User: The target is the transport-associated OB type 1 domain-containing protein from Sulfurihydrogenibium, possibly just one domain of it. How does the starting nanobody sit on it?

Target: MNTVEGILESFVTADTISNLKIKTELGEFYCLVLETPQTAEYIKVGKNLKLLLKEGDFILTRERIYPFNSFEAKVKEVEVSEILVRVKLTSGKYEFVALITKQEFEHLSIKPEDYVFLFVKATNIILEV

Starting nanobody: QVKLQESGGGLVQPGGSLRLSCASSVPISSFNYMGWYRQAPGKQRELVAGIFSSGVTAYADSVKGRFTISRDDAKNTVFLQMNSLTTEDTAVYYCNADTWSSDGDSDYWGQGTQVTVSS

Expert: The structures and all effects on binding come from a model's predictions and its scoring of the interface, not from measurement. Numbering is sequential along each chain, with no antibody scheme.

The binder's Y33, L47, F52, A58 and W100 gather around the target's I7, on a strand. In CDR2, S53 and S54 hydrogen-bond to the target's loop residue E25, while the backbones of T57 and Y59 bond to its K23 and E9. Framework K64 forms a salt bridge with the target's E9, and D98 in CDR3 hydrogen-bonds to its N48. This design is the first template, the running best against which each candidate is compared.

User: What does S54→D do?

Expert: The candidate is far inferior by the score. The binder's S54 lies against the target's E25 and hydrogen-bonds to its backbone; with aspartate, no reliable binding pose emerges. A larger, negative side chain beside a glutamate may suffer both crowding and repulsion.

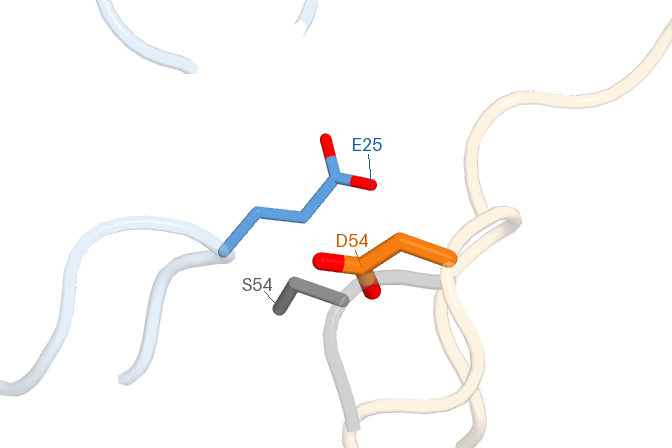
S54→D beside the target's E25, with the old side chain gray, the new one orange and target residues blue. In every panel, a dashed line is a polar contact in that particular model; the text follows the consensus of the predictions, so the two can differ.

User: And A58→L + D103→S?

Expert: This pair is superior by the score and becomes the template. In CDR2, A58 touches the target's I7, E9 and K23; leucine keeps I7 and K23, plausibly offering them more nonpolar surface. Position 103 in CDR3 has no lasting contact either way. The binder's N32 gains a hydrogen bond to the target's K93, and Y37 one to the backbone of G46, while three involving S54, T57 and Y59 disappear. This candidate alone cannot divide the credit between the changes.

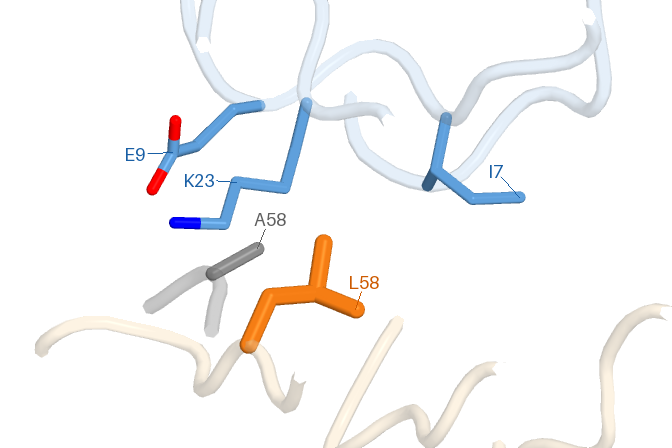
A58→L with the target's I7, E9 and K23.

User: What happens with F52→S?

Expert: By the score it is far inferior. The binder's F52, in CDR2, spans the target's G6, I7, K23, T24 and E25. Serine cannot cover that much surface, which probably explains why the model finds no convincing pose.

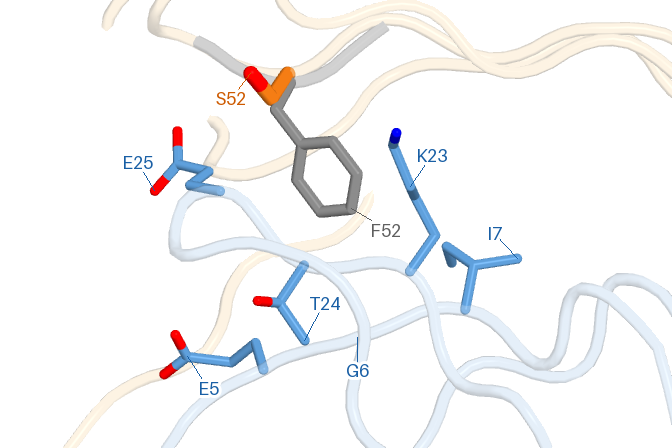
F52→S, laid onto the template's pose, with the target's E5, G6, I7, K23, T24 and E25.

User: How about W100→N in CDR3?

Expert: It comes out far inferior by the score. The template's tryptophan rests on the target's E5, G6, I7, N48 and K50 and hydrogen-bonds to the backbone of L49. Asparagine only grazes E5 and K93, so the broad ring appears to supply packing that a small amide cannot.

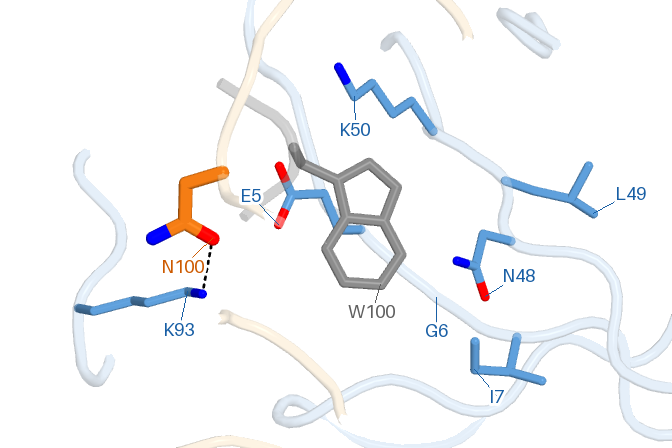
W100→N with the target's E5, G6, I7, N48, L49, K50 and K93.

User: What of S53→K + S54→H?

Expert: Together they are far inferior by the score. Both serines hydrogen-bond to the target's E25 in the template, and the candidate has no dependable pose. Lysine might seem a natural partner for glutamate, but its effect cannot be separated from the histidine's.

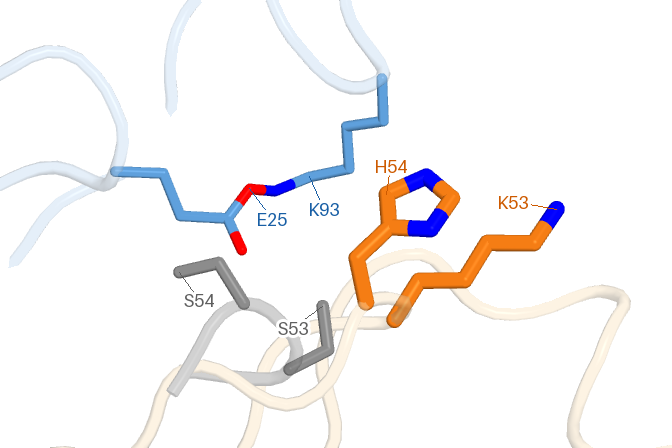
S53→K + S54→H with the target's E25 and K93.

User: And S54→H alone?

Expert: It too is far inferior by the score. The serine's packing and hydrogen bonds with the target's E25 give way to an uncertain pose. Histidine is therefore enough to cause such a drop without the lysine, perhaps because its ring has no room.

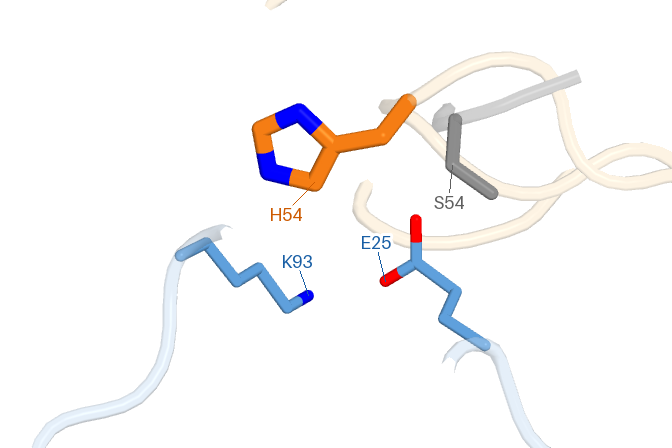
S54→H with the target's E25 and K93.

User: How does S53→G compare?

Expert: The score is about level, so the template stays. Glycine gives up the serine's hydrogen bond to the target's E25 and only brushes that residue. The bond seems dispensable.

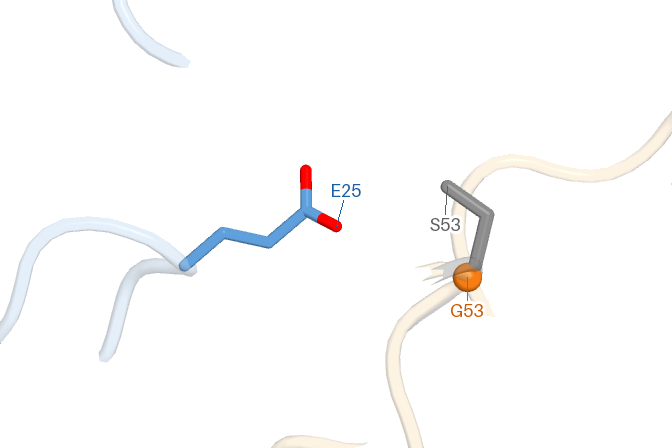
S53→G with the target's E25.

User: What about Y33→H + D98→N?

Expert: The pair is inferior by the score. In CDR1, histidine still meets the target's I7, as tyrosine does, but N98 barely reaches its N48, which D98 hydrogen-bonds to. The binder also loses N32's bond to the target's K93 and W100's packing on N48, although S53 gains a bond to K93 and D105 a salt bridge to K50. Either change could be responsible.

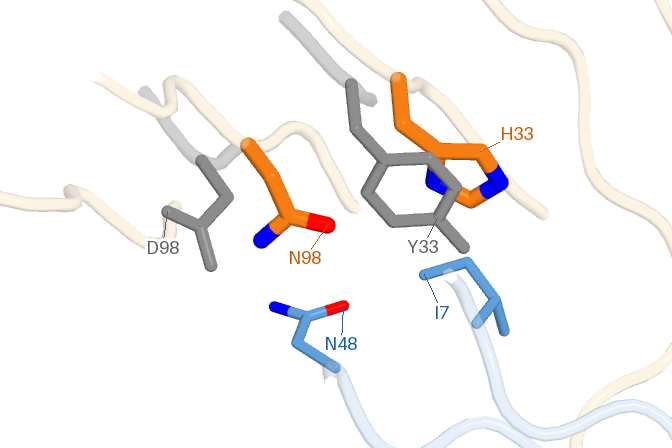
Y33→H + D98→N with the target's I7 and N48.

User: And Y33→F?

Expert: The score rates it far inferior. Phenylalanine keeps the contact with the target's I7, yet three others vanish: the binder's N32 with K93, L47 with V45, and F52 with I7. The tyrosine hydroxyl has no evident bonding partner on the target, so the contacts do not fully explain the drop; it may help position its neighbors.

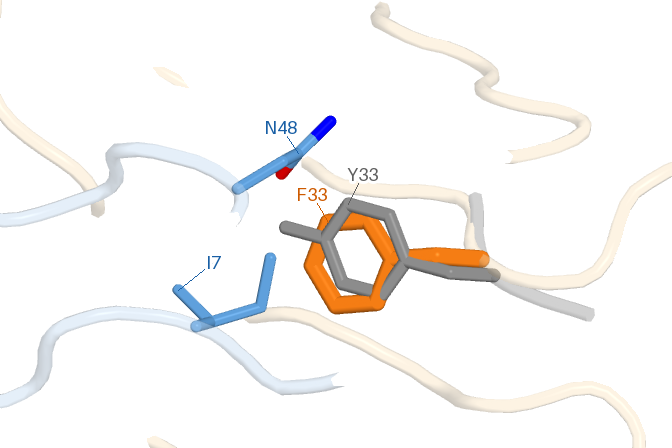
Y33→F with the target's I7 and N48.

User: What comes of F52→Y + S106→D?

Expert: That candidate is far inferior by the score, with no trustworthy pose. The binder's F52 lies across the target's G6, I7 and K23 through E25, whereas S106 in CDR3 makes no consistent contact. An added hydroxyl in that packed site is the likelier cause, but neither change is isolated.

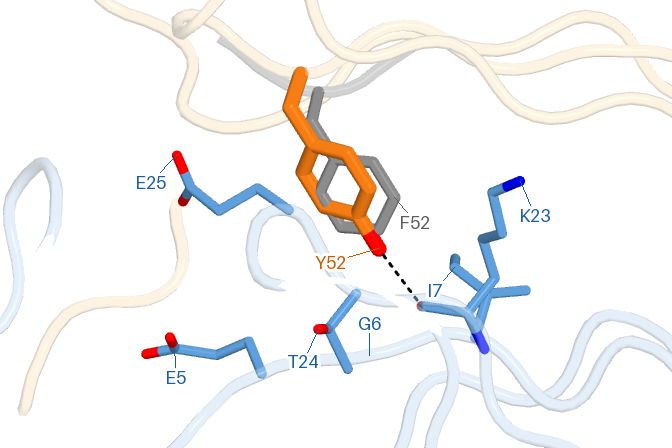
F52→Y with the target's E5, G6, I7, K23, T24 and E25.

User: How does L58→I fare?

Expert: Isoleucine is inferior by the score. It retains leucine's contacts with the target's I7 and K23 and adds E9, so lost contacts are not the explanation. Branching closer to the backbone may make for a poorer fit.

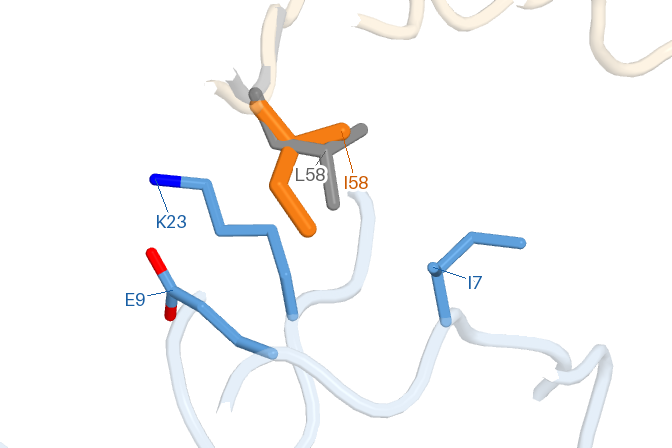
L58→I with the target's I7, E9 and K23.

User: What does S54→R give?

Expert: It gives a candidate far inferior by the score. Arginine could in principle pair with the target's E25, but the serine's close bonding there is replaced by no settled pose. Since acidic, aromatic and basic replacements all fare badly, size looks more important than charge.

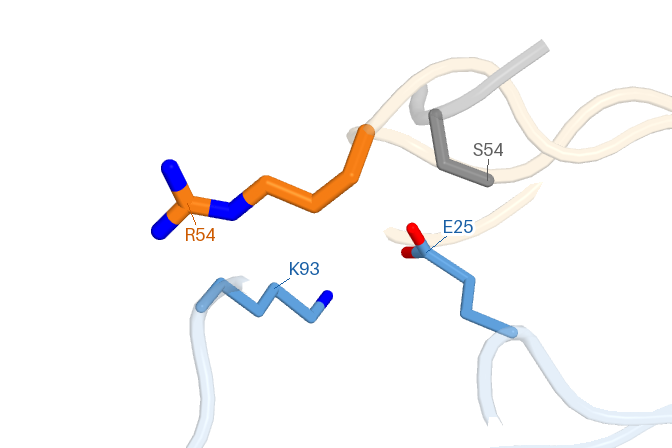
S54→R with the target's E25 and K93.

User: And L58→Y?

Expert: By the score, tyrosine is far inferior. It touches the target's E9 as well as leucine's partners I7 and K23, and the binder's Y33 picks up N48. However, N32 loses the target's K93, L47 loses V45 and W100 loses I7, suggesting that the bulky ring shifts the rest of the interface.

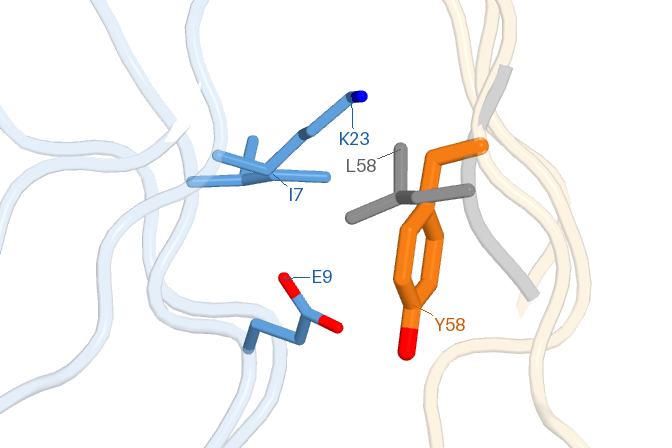
L58→Y with the target's I7, E9 and K23.

User: What about L58→K?

Expert: Lysine is also far inferior by the score, and the model cannot place the binder with confidence. Where leucine packs against the target's I7 and K23, it would put a positive charge beside a hydrophobic residue and another lysine, a likely mismatch.

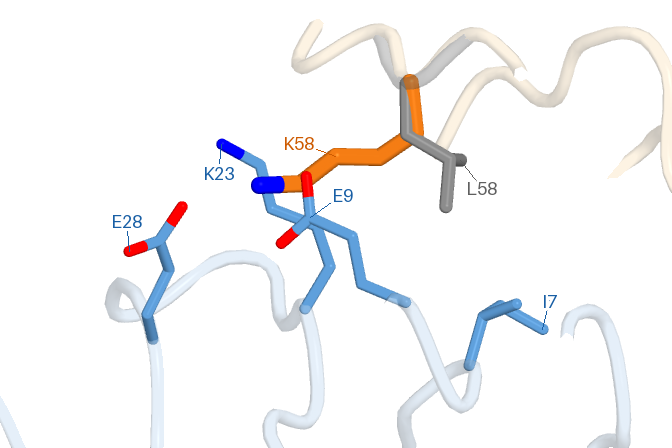
L58→K, laid onto the template's pose, with the target's I7, E9, K23 and E28.

User: How does D98→I compare?

Expert: It is superior by the score and is carried forward as the template. Isoleucine packs against the target's N48 in place of aspartate's hydrogen bond, and the binder's W100 now bonds to N48. V56 gains packing on the target's K23 and D105 a salt bridge to K50, while N32's bond to K93, F52's contact with I7 and S54's backbone bond to E25 go. Removing a charge that is costly to shield from water may account for the gain.

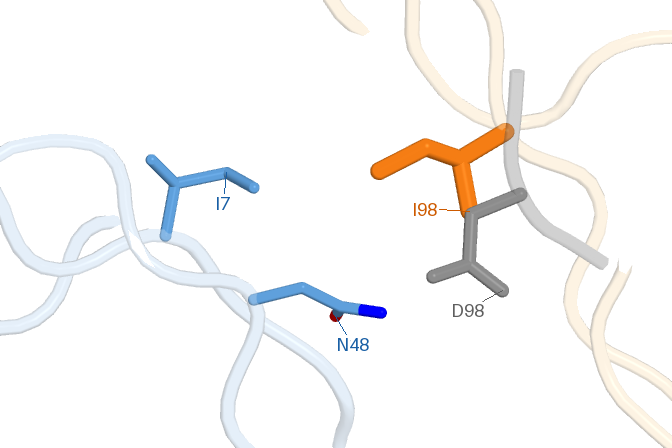
D98→I with the target's I7 and N48.

User: What happens with S53→R?

Expert: The score is essentially unchanged, and the template stands. Here the binder's S53 only skims the target's E25, and arginine merely skims E25 and K93. With glycine also tolerated, this position seems to contribute little.

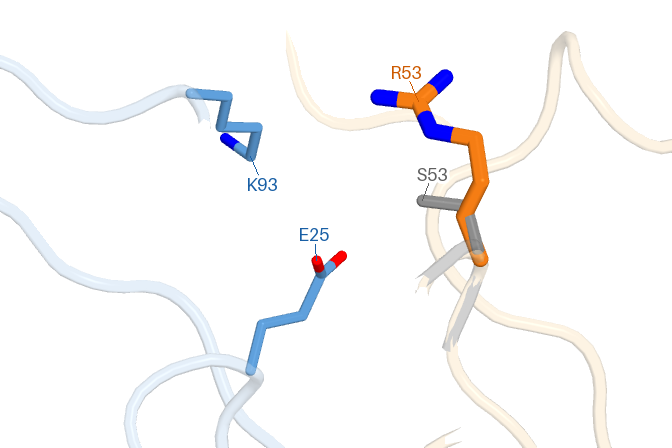
S53→R with the target's E25 and K93.

User: And S54→G?

Expert: Glycine is superior by the score, making this the new template. The current serine simply rests against the target's E25, whereas glycine hydrogen-bonds to it through its own backbone, and the binder's F52 regains the target's I7. Having no side chain may let the loop settle closer, consistent with the poor showing of larger residues.

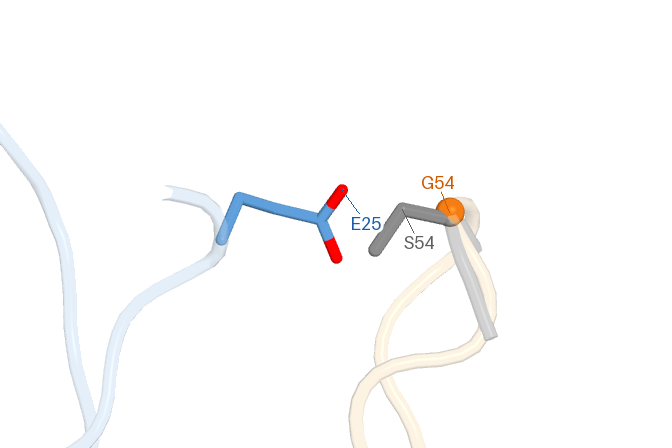
S54→G with the target's E25.

User: What does S103→D do?

Expert: The candidate is on a par by the score, so serine stays. Neither residue holds a contact with the target. Because this reverses half of A58→L + D103→S with little effect, leucine probably supplied that earlier gain, though the template has changed since.

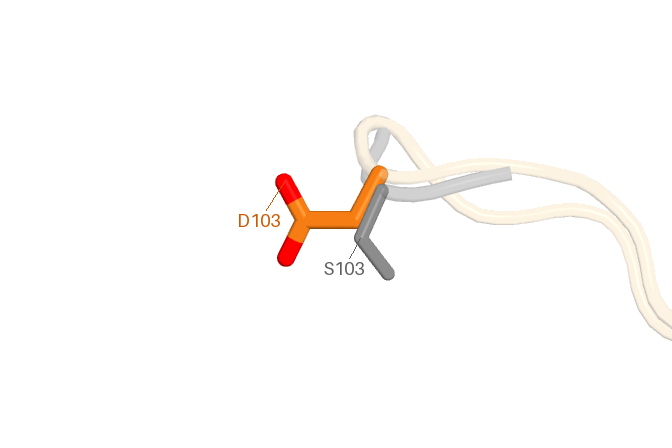
S103→D, with no target residue near enough to be drawn.

User: Which design is best overall?

Expert: The best carries S54→G + A58→L + D98→I + D103→S. It is far superior to the start by the score, and its interface is predicted with confidence.

Final nanobody: QVKLQESGGGLVQPGGSLRLSCASSVPISSFNYMGWYRQAPGKQRELVAGIFSGGVTLYADSVKGRFTISRDDAKNTVFLQMNSLTTEDTAVYYCNAITWSSSGDSDYWGQGTQVTVSS

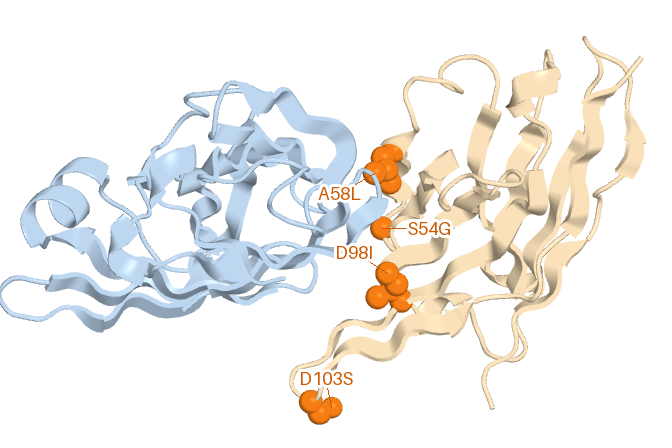
The final complex, with the target pale blue, the binder pale orange and side chains that differ from the start as orange spheres.

User: What does this target want from a binder?

Expert: The predictions favor well-fitted packing around the target's I7 and K23. On the binder, that means phenylalanine at 52, tyrosine with its hydroxyl at 33, and leucine at 58. Near the target's E5 and N48 they favor tryptophan at 100, with isoleucine over aspartate at 98. Against the target's E25, glycine does best at 54, bonding through its backbone. The binder's V56 adds packing on K23 and E25, and framework Y37 and L47 cover the target's V45–G46 region, though these three are never varied.

The predictions argue against side chains larger than serine at 54 whatever their charge, against small polar replacements at 52 or 100, and against isoleucine, tyrosine or lysine at 58. Binder positions 53 and 103 look tolerant. Shape appears to matter more here than placing opposite charges near the target's glutamates.